# Nanobody designs against the Gaiavirus minor tail protein

Target, Gaiavirus minor tail protein (possibly a single domain): MRTRTLEVIAPITPDMEVDVLRWLNRESFEIMAEDRGLMVIDYIETELDPKTISRESRELMPDARWVEFKVVCKYQPEIEELLNQHLGRQDD

Starting nanobody binder, numbered sequentially along the chain: QVQLQESGGGLVQAGGSLRLSCVASGRIFDDDIMVWFRQAPGKERKFVAAIMAGDTSYAESVKGRFTISRDNAKNTVHLQMNSLKPEDTAVYYCHSIDFFRSGQYWGKGTQVTVSS

Folding the sequences together gives this model.
């Protein structure tokens, strides 16, 4: 089994917190991962310090929270090339 | 890298309709979150609508008037805008939250102008 870490940073505005934020949970990521041949072994949700976000982004969406989602997955080595085509190559 | 391109904007009379399209350069998965935002001159970028799989969400100001939809075979997201008001005048942006490519993507925007 090989391991891959997937990360995304999303802007969450107050209008998005009722519905869109509810879509962003471990169970949803596990379903998404399974569809791609991945098994989630860790899930980390971090609210980022606004100072780490670009000035341009902060000015465009000043009331957004910026949340980083990290998903650590296991997968069979045989699917590595397919994953690279669809998800991009991991850094060496 | 996914690129997003919006189209379908234009000038329309109040009460009219427009249909916006957002085409992605790469595959959109059904569980990717696709979002429409809008930005009026001199204002912040505001949420309009979002879609994930069969679930949708709308800002209160557009509920009942706007409909978001997705055609995954064509890598396209649409925003059907009915009963347009001058207050809907803005640049409309498509945004993708791609959970499995470690990124988020923005389009360049399409102008919608609603005259009274």
């Amino acid at each position: 089994m090989r391991t891959r870490t997937l990360e995304v940073i999303a802007p969450i505005t107050p209008d998005m917190e009722v519905d869109v934020l509810r879509w962003l949970n471990r169970e949803s990521f596990e379903i998404m991962a399974e569809d791609r041949g991945l098994m989630v072994i860790d899930y980390i949700e971090t609210e980022l310090d606004p100072k780490t976000i670009s000035r341009e982004s902060r000015e465009l969406m000043p009331d957004a929270r910026w949340v980083e989602f990290k998903v650590v997955c296991k997968y069979q080595p045989e699917i590595e090339e397919l994953l690279n085509q669809h998800l991009g190559r991991q850094d060496d | 890298q996914v690129q997003l391109q919006e189209s379908g904007g234009g000038l329309v009379q109040a009460g009219g309709s427009l249909r916006l399209s957002c085409v992605a350069s790469g595959r959109i998965f059904d569980d990717d979150i696709m979002v429409w935002f809008r930005q009026a001159p001199g204002k912040e970028r505001k949420f309009v609508a979002a879609i994930m799989a069969g679930d949708t969400s709308y800002a209160e100001s557009v509920k009942g008037r706007f409909t978001i939809s997705r055609d995954n075979a064509k890598n396209t997201v649409h925003l059907q805008m009915n009963s347009l008001k001058p207050e809907d005048t803005a640049v409309y942006y498509c945004h993708s939250i791609d959970f499995f490519r470690s990124g988020q993507y923005w389009g360049k925007g399409t102008q919608v102008t609603v005259s009274s």

All structures, and the effect of each mutation on binding, were computed rather than measured.

## 1. I33V and D55R

Binder I33 in CDR1 lay against target V20, W23 and L24, and D55 in CDR2 against target W23. The predicted outcome of mutating both was a gain of affinity, making this design the current lead. V33 only grazed target V20 and L24, R55 kept the W23 contact, and binder I97 reached target V8. Arginine may suit a tryptophan ring better than aspartate does, though either mutation could have been responsible.

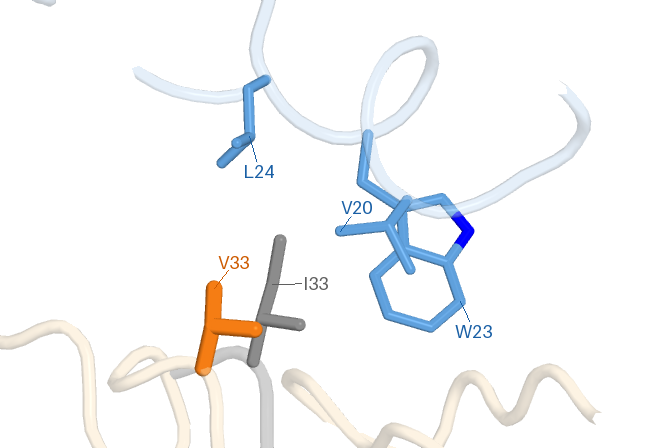
I33V beside target V20, W23 and L24, with the old side chain in gray, the new in orange and target residues in blue. Dashes in these pictures mark polar contacts in a single prediction; a bond that most other predictions lack is treated as absent in the text.

## 2. I28T and Q104K

Binder I28 in CDR1 had no consistent target contact, while Q104 in CDR3 touched target V8 and hydrogen-bonded to the backbone of target I9. With both mutations, predicted binding was poorer. T28 also stayed clear of the target, and K104 merely brushed target I9, S57 and W66. The hydrogen bond was gone, but the two mutations' effects could not be separated.

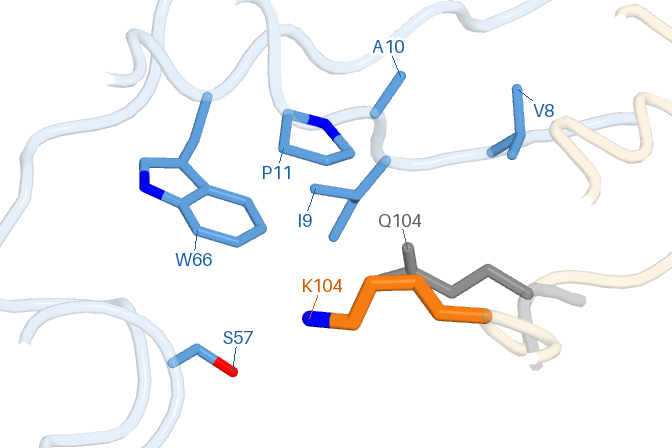
Q104K with target V8, I9, A10, P11, S57 and W66.

## 3. F29I and F100V

Binder F29 in CDR1 skimmed target R36 and H86, while F100 in CDR3 nestled among target L6, M32, A33, R36, L38 and L87. The pair was predicted to weaken binding greatly. I29 made no lasting contact, V100 retained only target L87, and binder R101 lost its own contact with L87. Valine was probably too small for this largely hydrophobic pocket, although F29I may have contributed.

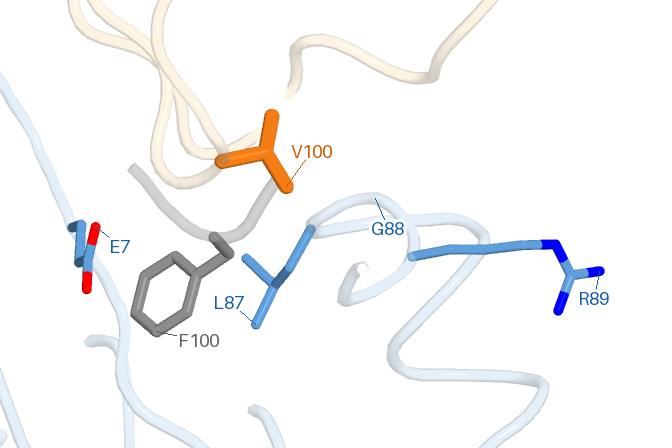
F100V near target E7, L87, G88 and R89, with the old binder overlaid on the new pose.

## 4. F99L and G103N

In CDR3, binder F99 rested on target V8, L24, F29 and F69, and G103 grazed target V8. Introduced together, the mutations tightened modelled binding, and the design became the current lead. L99 gave up target L24 but added L6, E7 and V71, while N103 lightly touched target E7 and V8. A branched aliphatic side chain may have fitted against these strands better than a flat ring, though leucine was not tested alone.

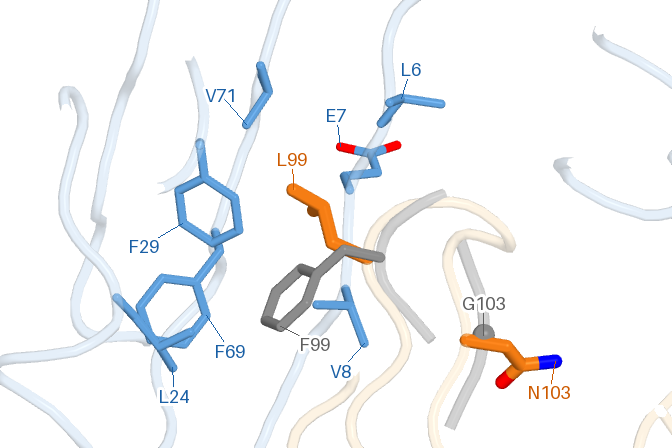
F99L and G103N with target L6, E7, V8, L24, F29, F69 and V71.

## 5. R55W and T56Y

In CDR2, binder R55 leaned on target W23, and T56 brushed target D19 and W23. The two substitutions were computed to be unfavorable for binding, so the current lead stood. W55 and Y56 touched the same residues as their predecessors, while binder R45 stopped packing against target L60. The added rings apparently found no new partners.

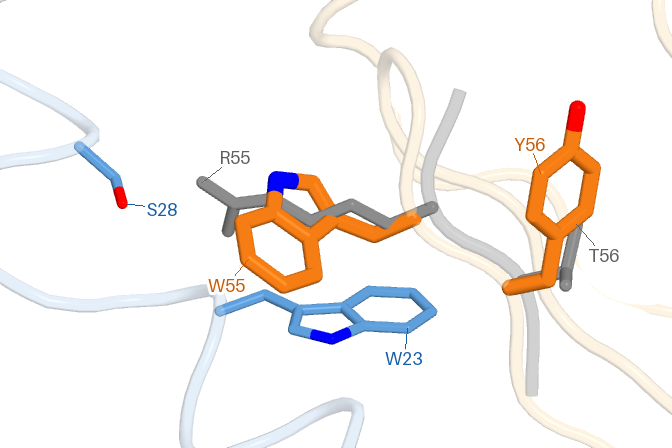
R55W and T56Y beside target W23 and S28.

## 6. D31W and L99K

Binder D31 in CDR1 touched target M32 and formed a salt bridge with target R36. Binder L99 sat among target L6, E7, V8, F29, F69 and V71. The variant was predicted to bind far less tightly than the current lead. It adopted a different pose, with W31 against target L6, V8, F29, M32, A33, V71 and L87, and K99 just reaching target E7 and I9. Lysine was probably costly to bury, leaving tryptophan to occupy much of that hydrophobic site.

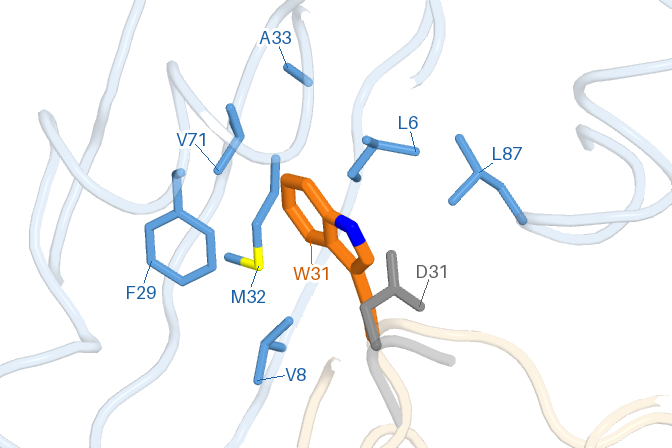
D31W among target L6, V8, F29, M32, A33, V71 and L87, with the old binder overlaid on the new pose.

## 7. L99I and S102R

Binder L99 occupied the hydrophobic site around target V8 and F29, and S102 in CDR3 hydrogen-bonded to the backbone of target E7. The predicted result was a loss of affinity. I99 no longer reached target E7 or V71, and R102 only skimmed target T5 through V8. Isoleucine's different branching, the missing hydrogen bond, or both could have accounted for the drop.

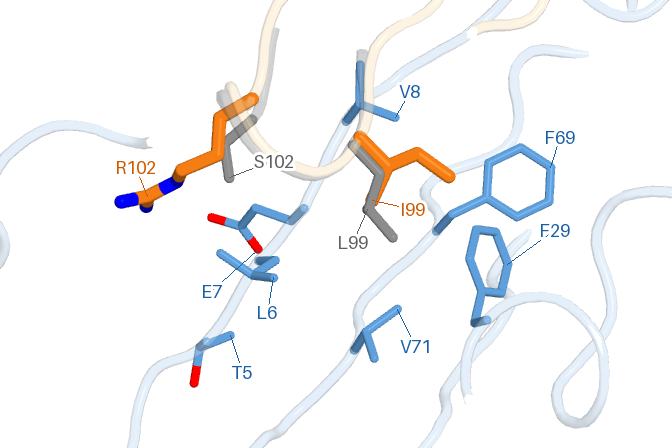
L99I and S102R with target T5, L6, E7, V8, F29, F69 and V71.

## 8. A50Q and Q104E

Binder A50 in CDR2 sat against target W23, and Q104 hydrogen-bonded to the target I9 backbone. With these mutations, binding was expected to be poorer. Q50 still met W23, but E104 had no stable contact and the pose shifted, separating binder F47 from target V20 and binder I97 from target V8. Glutamine may have needed more room than position 50 offered, though Q104E could also have mattered.

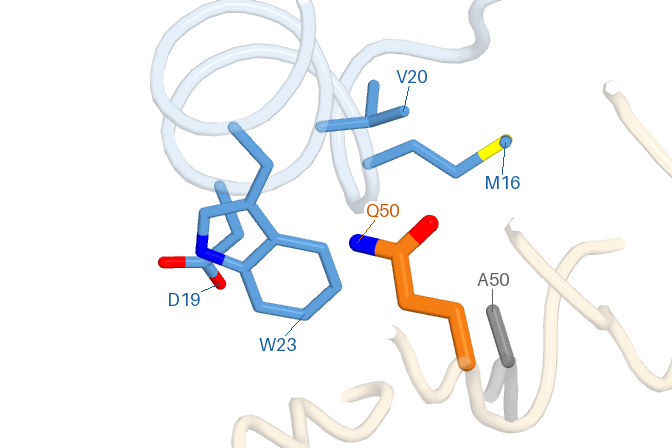
A50Q with target M16, D19, V20 and W23.

## 9. A50F and F100M

Binder A50 touched target W23, and F100 filled the pocket between target L6, M32, A33, R36, L38 and L87. This combination was predicted to weaken binding sharply. M100 kept all those partners except L38. F50 stayed on W23, but binder F47 again parted from target V20. Crowding at position 50 and a looser fit at 100 were both plausible causes.

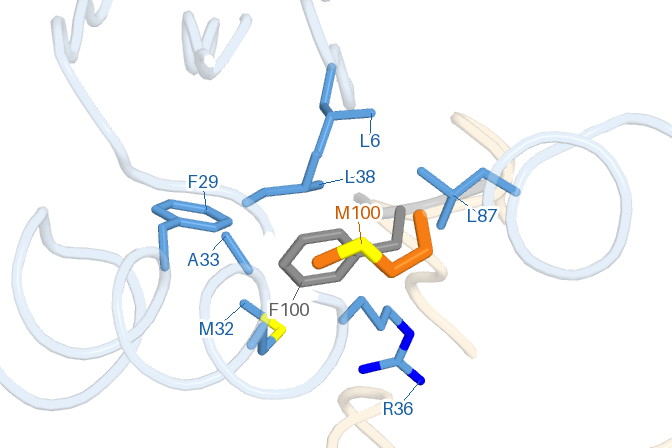
F100M among target L6, F29, M32, A33, R36, L38 and L87.

## 10. I51L and S102A

Binder I51 in CDR2 was only marginally in contact with target W23, while S102 hydrogen-bonded to the target E7 backbone. Built into the current lead, the mutations loosened predicted binding. L51 remained peripheral, and A102 just grazed target E7 and V8. Alanine lacks serine's hydroxyl, and both designs that replaced S102 fared worse, which suggested a useful hydrogen bond without isolating it.

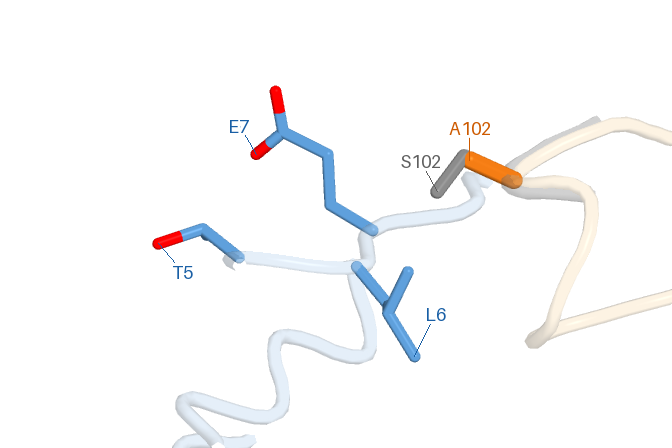
S102A beside target T5, L6 and E7.

## 11. D31L and I51R

Binder D31 lay on target M32 and paired with target R36, and I51 brushed target W23. The mutations were computed to be strongly unfavorable for binding. L31 touched both M32 and R36 but could form no salt bridge, and R51 gained no new partner. Losing the charge pair may have hurt. Position 51 also usually faces into a nanobody's fold, where arginine could disturb CDR2.

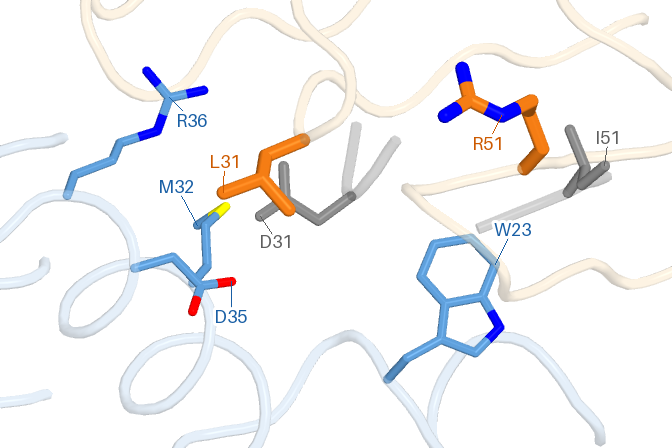
D31L and I51R with target W23, M32, D35 and R36.

## 12. R55D and L99Y

Binder R55 rested on target W23, and L99 contacted target L6, E7, V8, F29, F69 and V71. The variant's modelled binding was much weaker than the current lead's. D55 remained on W23, while Y99 picked up target L24 but lost L6, E7 and V71. Tyrosine's ring and polar hydroxyl may have suited the hydrophobic site poorly, and restoring aspartate at 55 may have added to the loss.

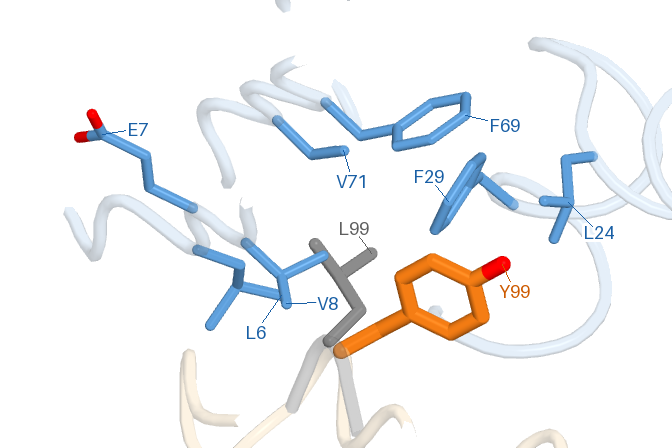
L99Y with target L6, E7, V8, L24, F29, F69 and V71.

## 13. M52N

Binder M52 in CDR2 lay against target W23. The predicted outcome of this single mutation was a large loss of affinity. N52 still touched W23, and binder D31 ended up near the like charge of target D35. A short polar amide probably covered the tryptophan ring less well than methionine's long nonpolar side chain.

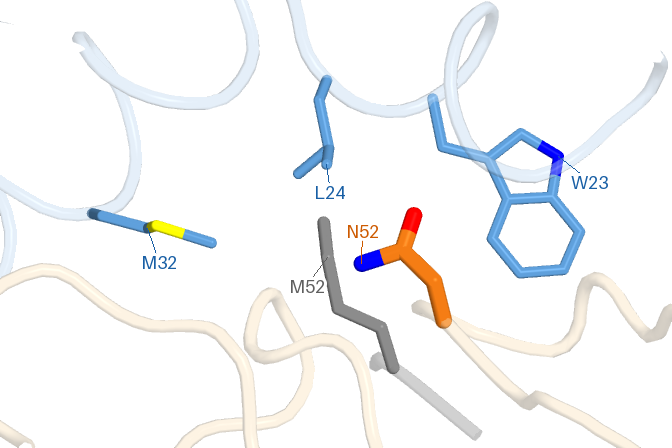
M52N with target W23, L24 and M32.

## 14. R101Y

Binder R101 in CDR3 leaned on target L87. With tyrosine there, predicted binding was poorer. Y101 met target H86 instead, binder I97 left target V8, and binder D31 approached target D35, although binder D32 gained a salt bridge with target R36. These mixed changes offered no clear explanation.

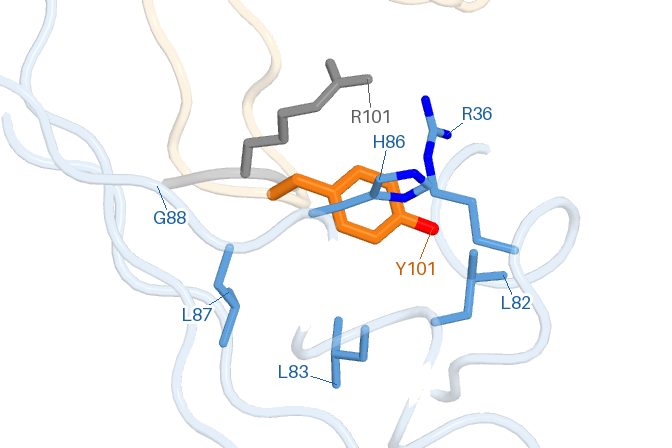
R101Y with target R36, L82, L83, H86, L87 and G88.

## 15. R55D and L99F

Binder R55 touched target W23, and L99 sat in the site reaching from target L6 to V71. Returning both to their starting residues was predicted to weaken binding. D55 kept its W23 contact, while F99 regained target L24 at the expense of L6, E7 and V71. At least one of R55 and L99 therefore seemed useful. The loss was smaller than in design 12, which differed only by tyrosine's hydroxyl, suggesting that the site disfavored that polar group.

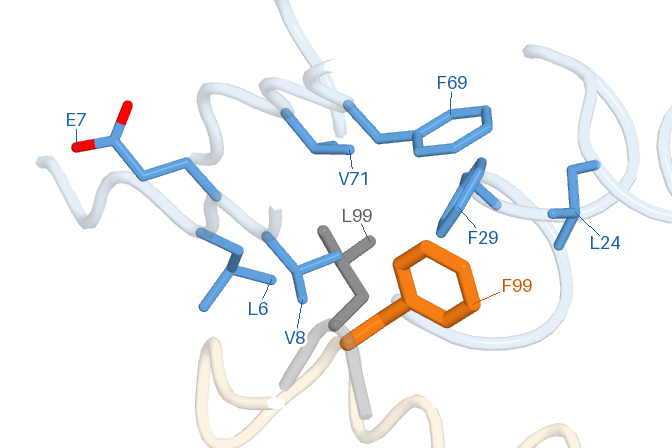
L99F with target L6, E7, V8, L24, F29, F69 and V71.

## 16. A50F

The methyl group of binder A50 sat against target W23. Made alone, A50F greatly loosened modelled binding. F50 touched W23, but binder F47 lost target V20 and binder S57 came off W23. The ring probably wedged the surfaces apart. This mutation was enough to explain the large loss in design 9, leaving the effect of F100M unresolved.

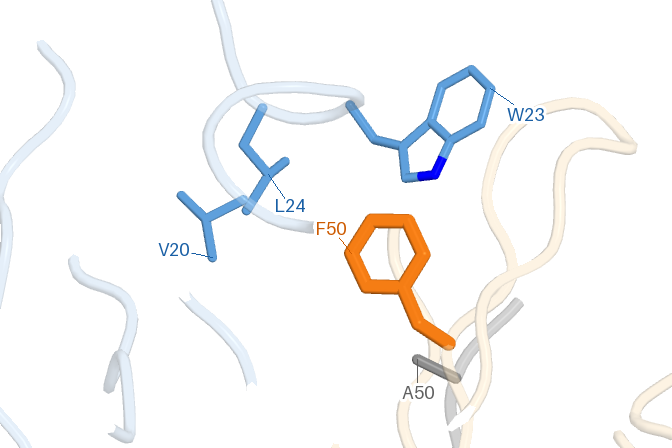
A50F with target V20, W23 and L24.

## 17. Q104K

Binder Q104 hydrogen-bonded to the backbone of target I9. On its own, Q104K was computed to be favorable for binding, and the design became the current lead. K104 made no steady contact, but the pose shifted. Binder D32 replaced D31 in the salt bridge with target R36, binder D31 moved from target M32 to target I31, and binder F29 reached target D35. The benefit therefore seemed indirect. The loss in design 2 may have reflected I28T or the different CDR3 sequence at that stage.

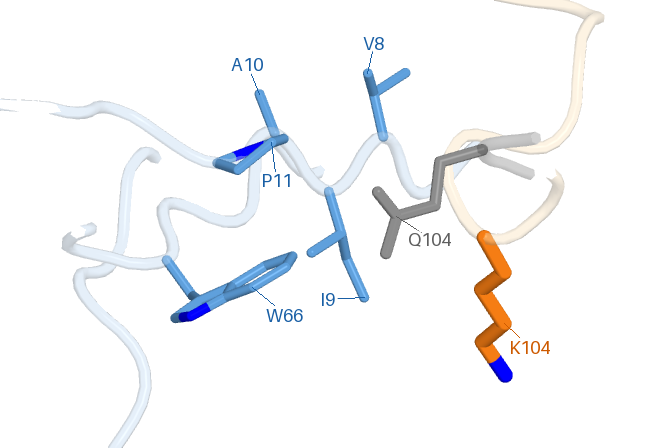
Q104K with target V8, I9, A10, P11 and W66.

## 18. V33N and L99H

In the current lead, binder V33 touched target W23, and L99 lay among target L6, F29, M32, A33, R36 and V71. The double mutant was predicted to bind far less tightly. It could not be placed reliably on the target, so no new contacts could be assigned. Putting polar side chains into two hydrophobic contacts was a likely cause.

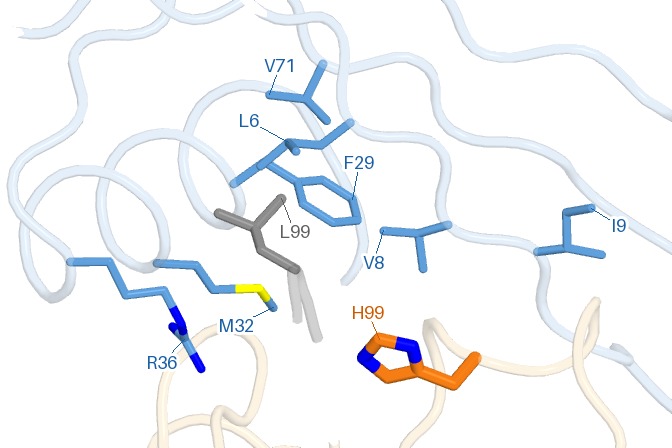
L99H near target L6, V8, I9, F29, M32, R36 and V71, with the variant overlaid on the earlier design's pose.

## Best design and the target's preferences

Design 17 was the best overall, carrying I33V, D55R, F99L, G103N and Q104K. Its interface was modelled with confidence, and its predicted binding was far better than the starting nanobody's.

Final sequence: QVQLQESGGGLVQAGGSLRLSCVASGRIFDDDVMVWFRQAPGKERKFVAAIMAGRTSYAESVKGRFTISRDNAKNTVHLQMNSLKPEDTAVYYCHSIDLFRSNKYWGKGTQVTVSS

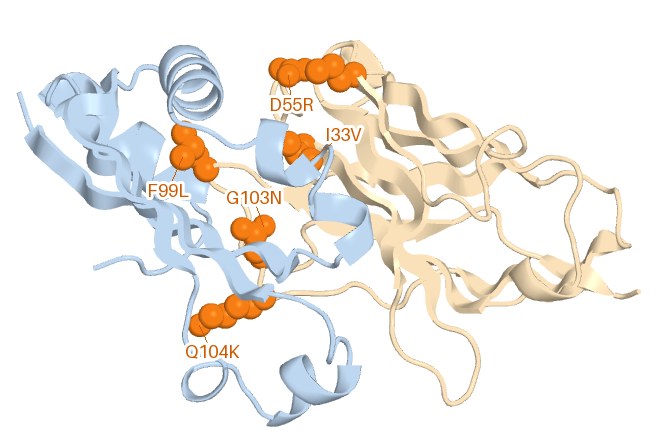
The final complex, with the target in pale blue, the binder in pale orange and side chains that differ from the start as orange spheres.

The predictions favored hydrophobic side chains at the CDR3 tip. Binder L99 sat among target L6, F29, M32 and V71, and F100 against target R36, L38, L83, H86 and L87. Designs with lysine, histidine or tyrosine at 99, or valine at 100, fared far worse, though each carried a second mutation.

Around target W23, the predictions favored a small residue at binder position 50 and a long nonpolar one at 52, both supported by single mutations. V33 and R55 completed this patch, and binder S57 hydrogen-bonded to target D19. Binder framework residues F37, R45, F47 and W106, never varied, covered target M16, V20, L60 and M61.

At the edges, the best design had a CDR1 aspartate paired with target R36, arginine at 101, serine at 102 and lysine at 104, although the reasons for the last three remained uncertain. Above all, the predictions argued against bulk at binder position 50 and against polar side chains at 52 and 99.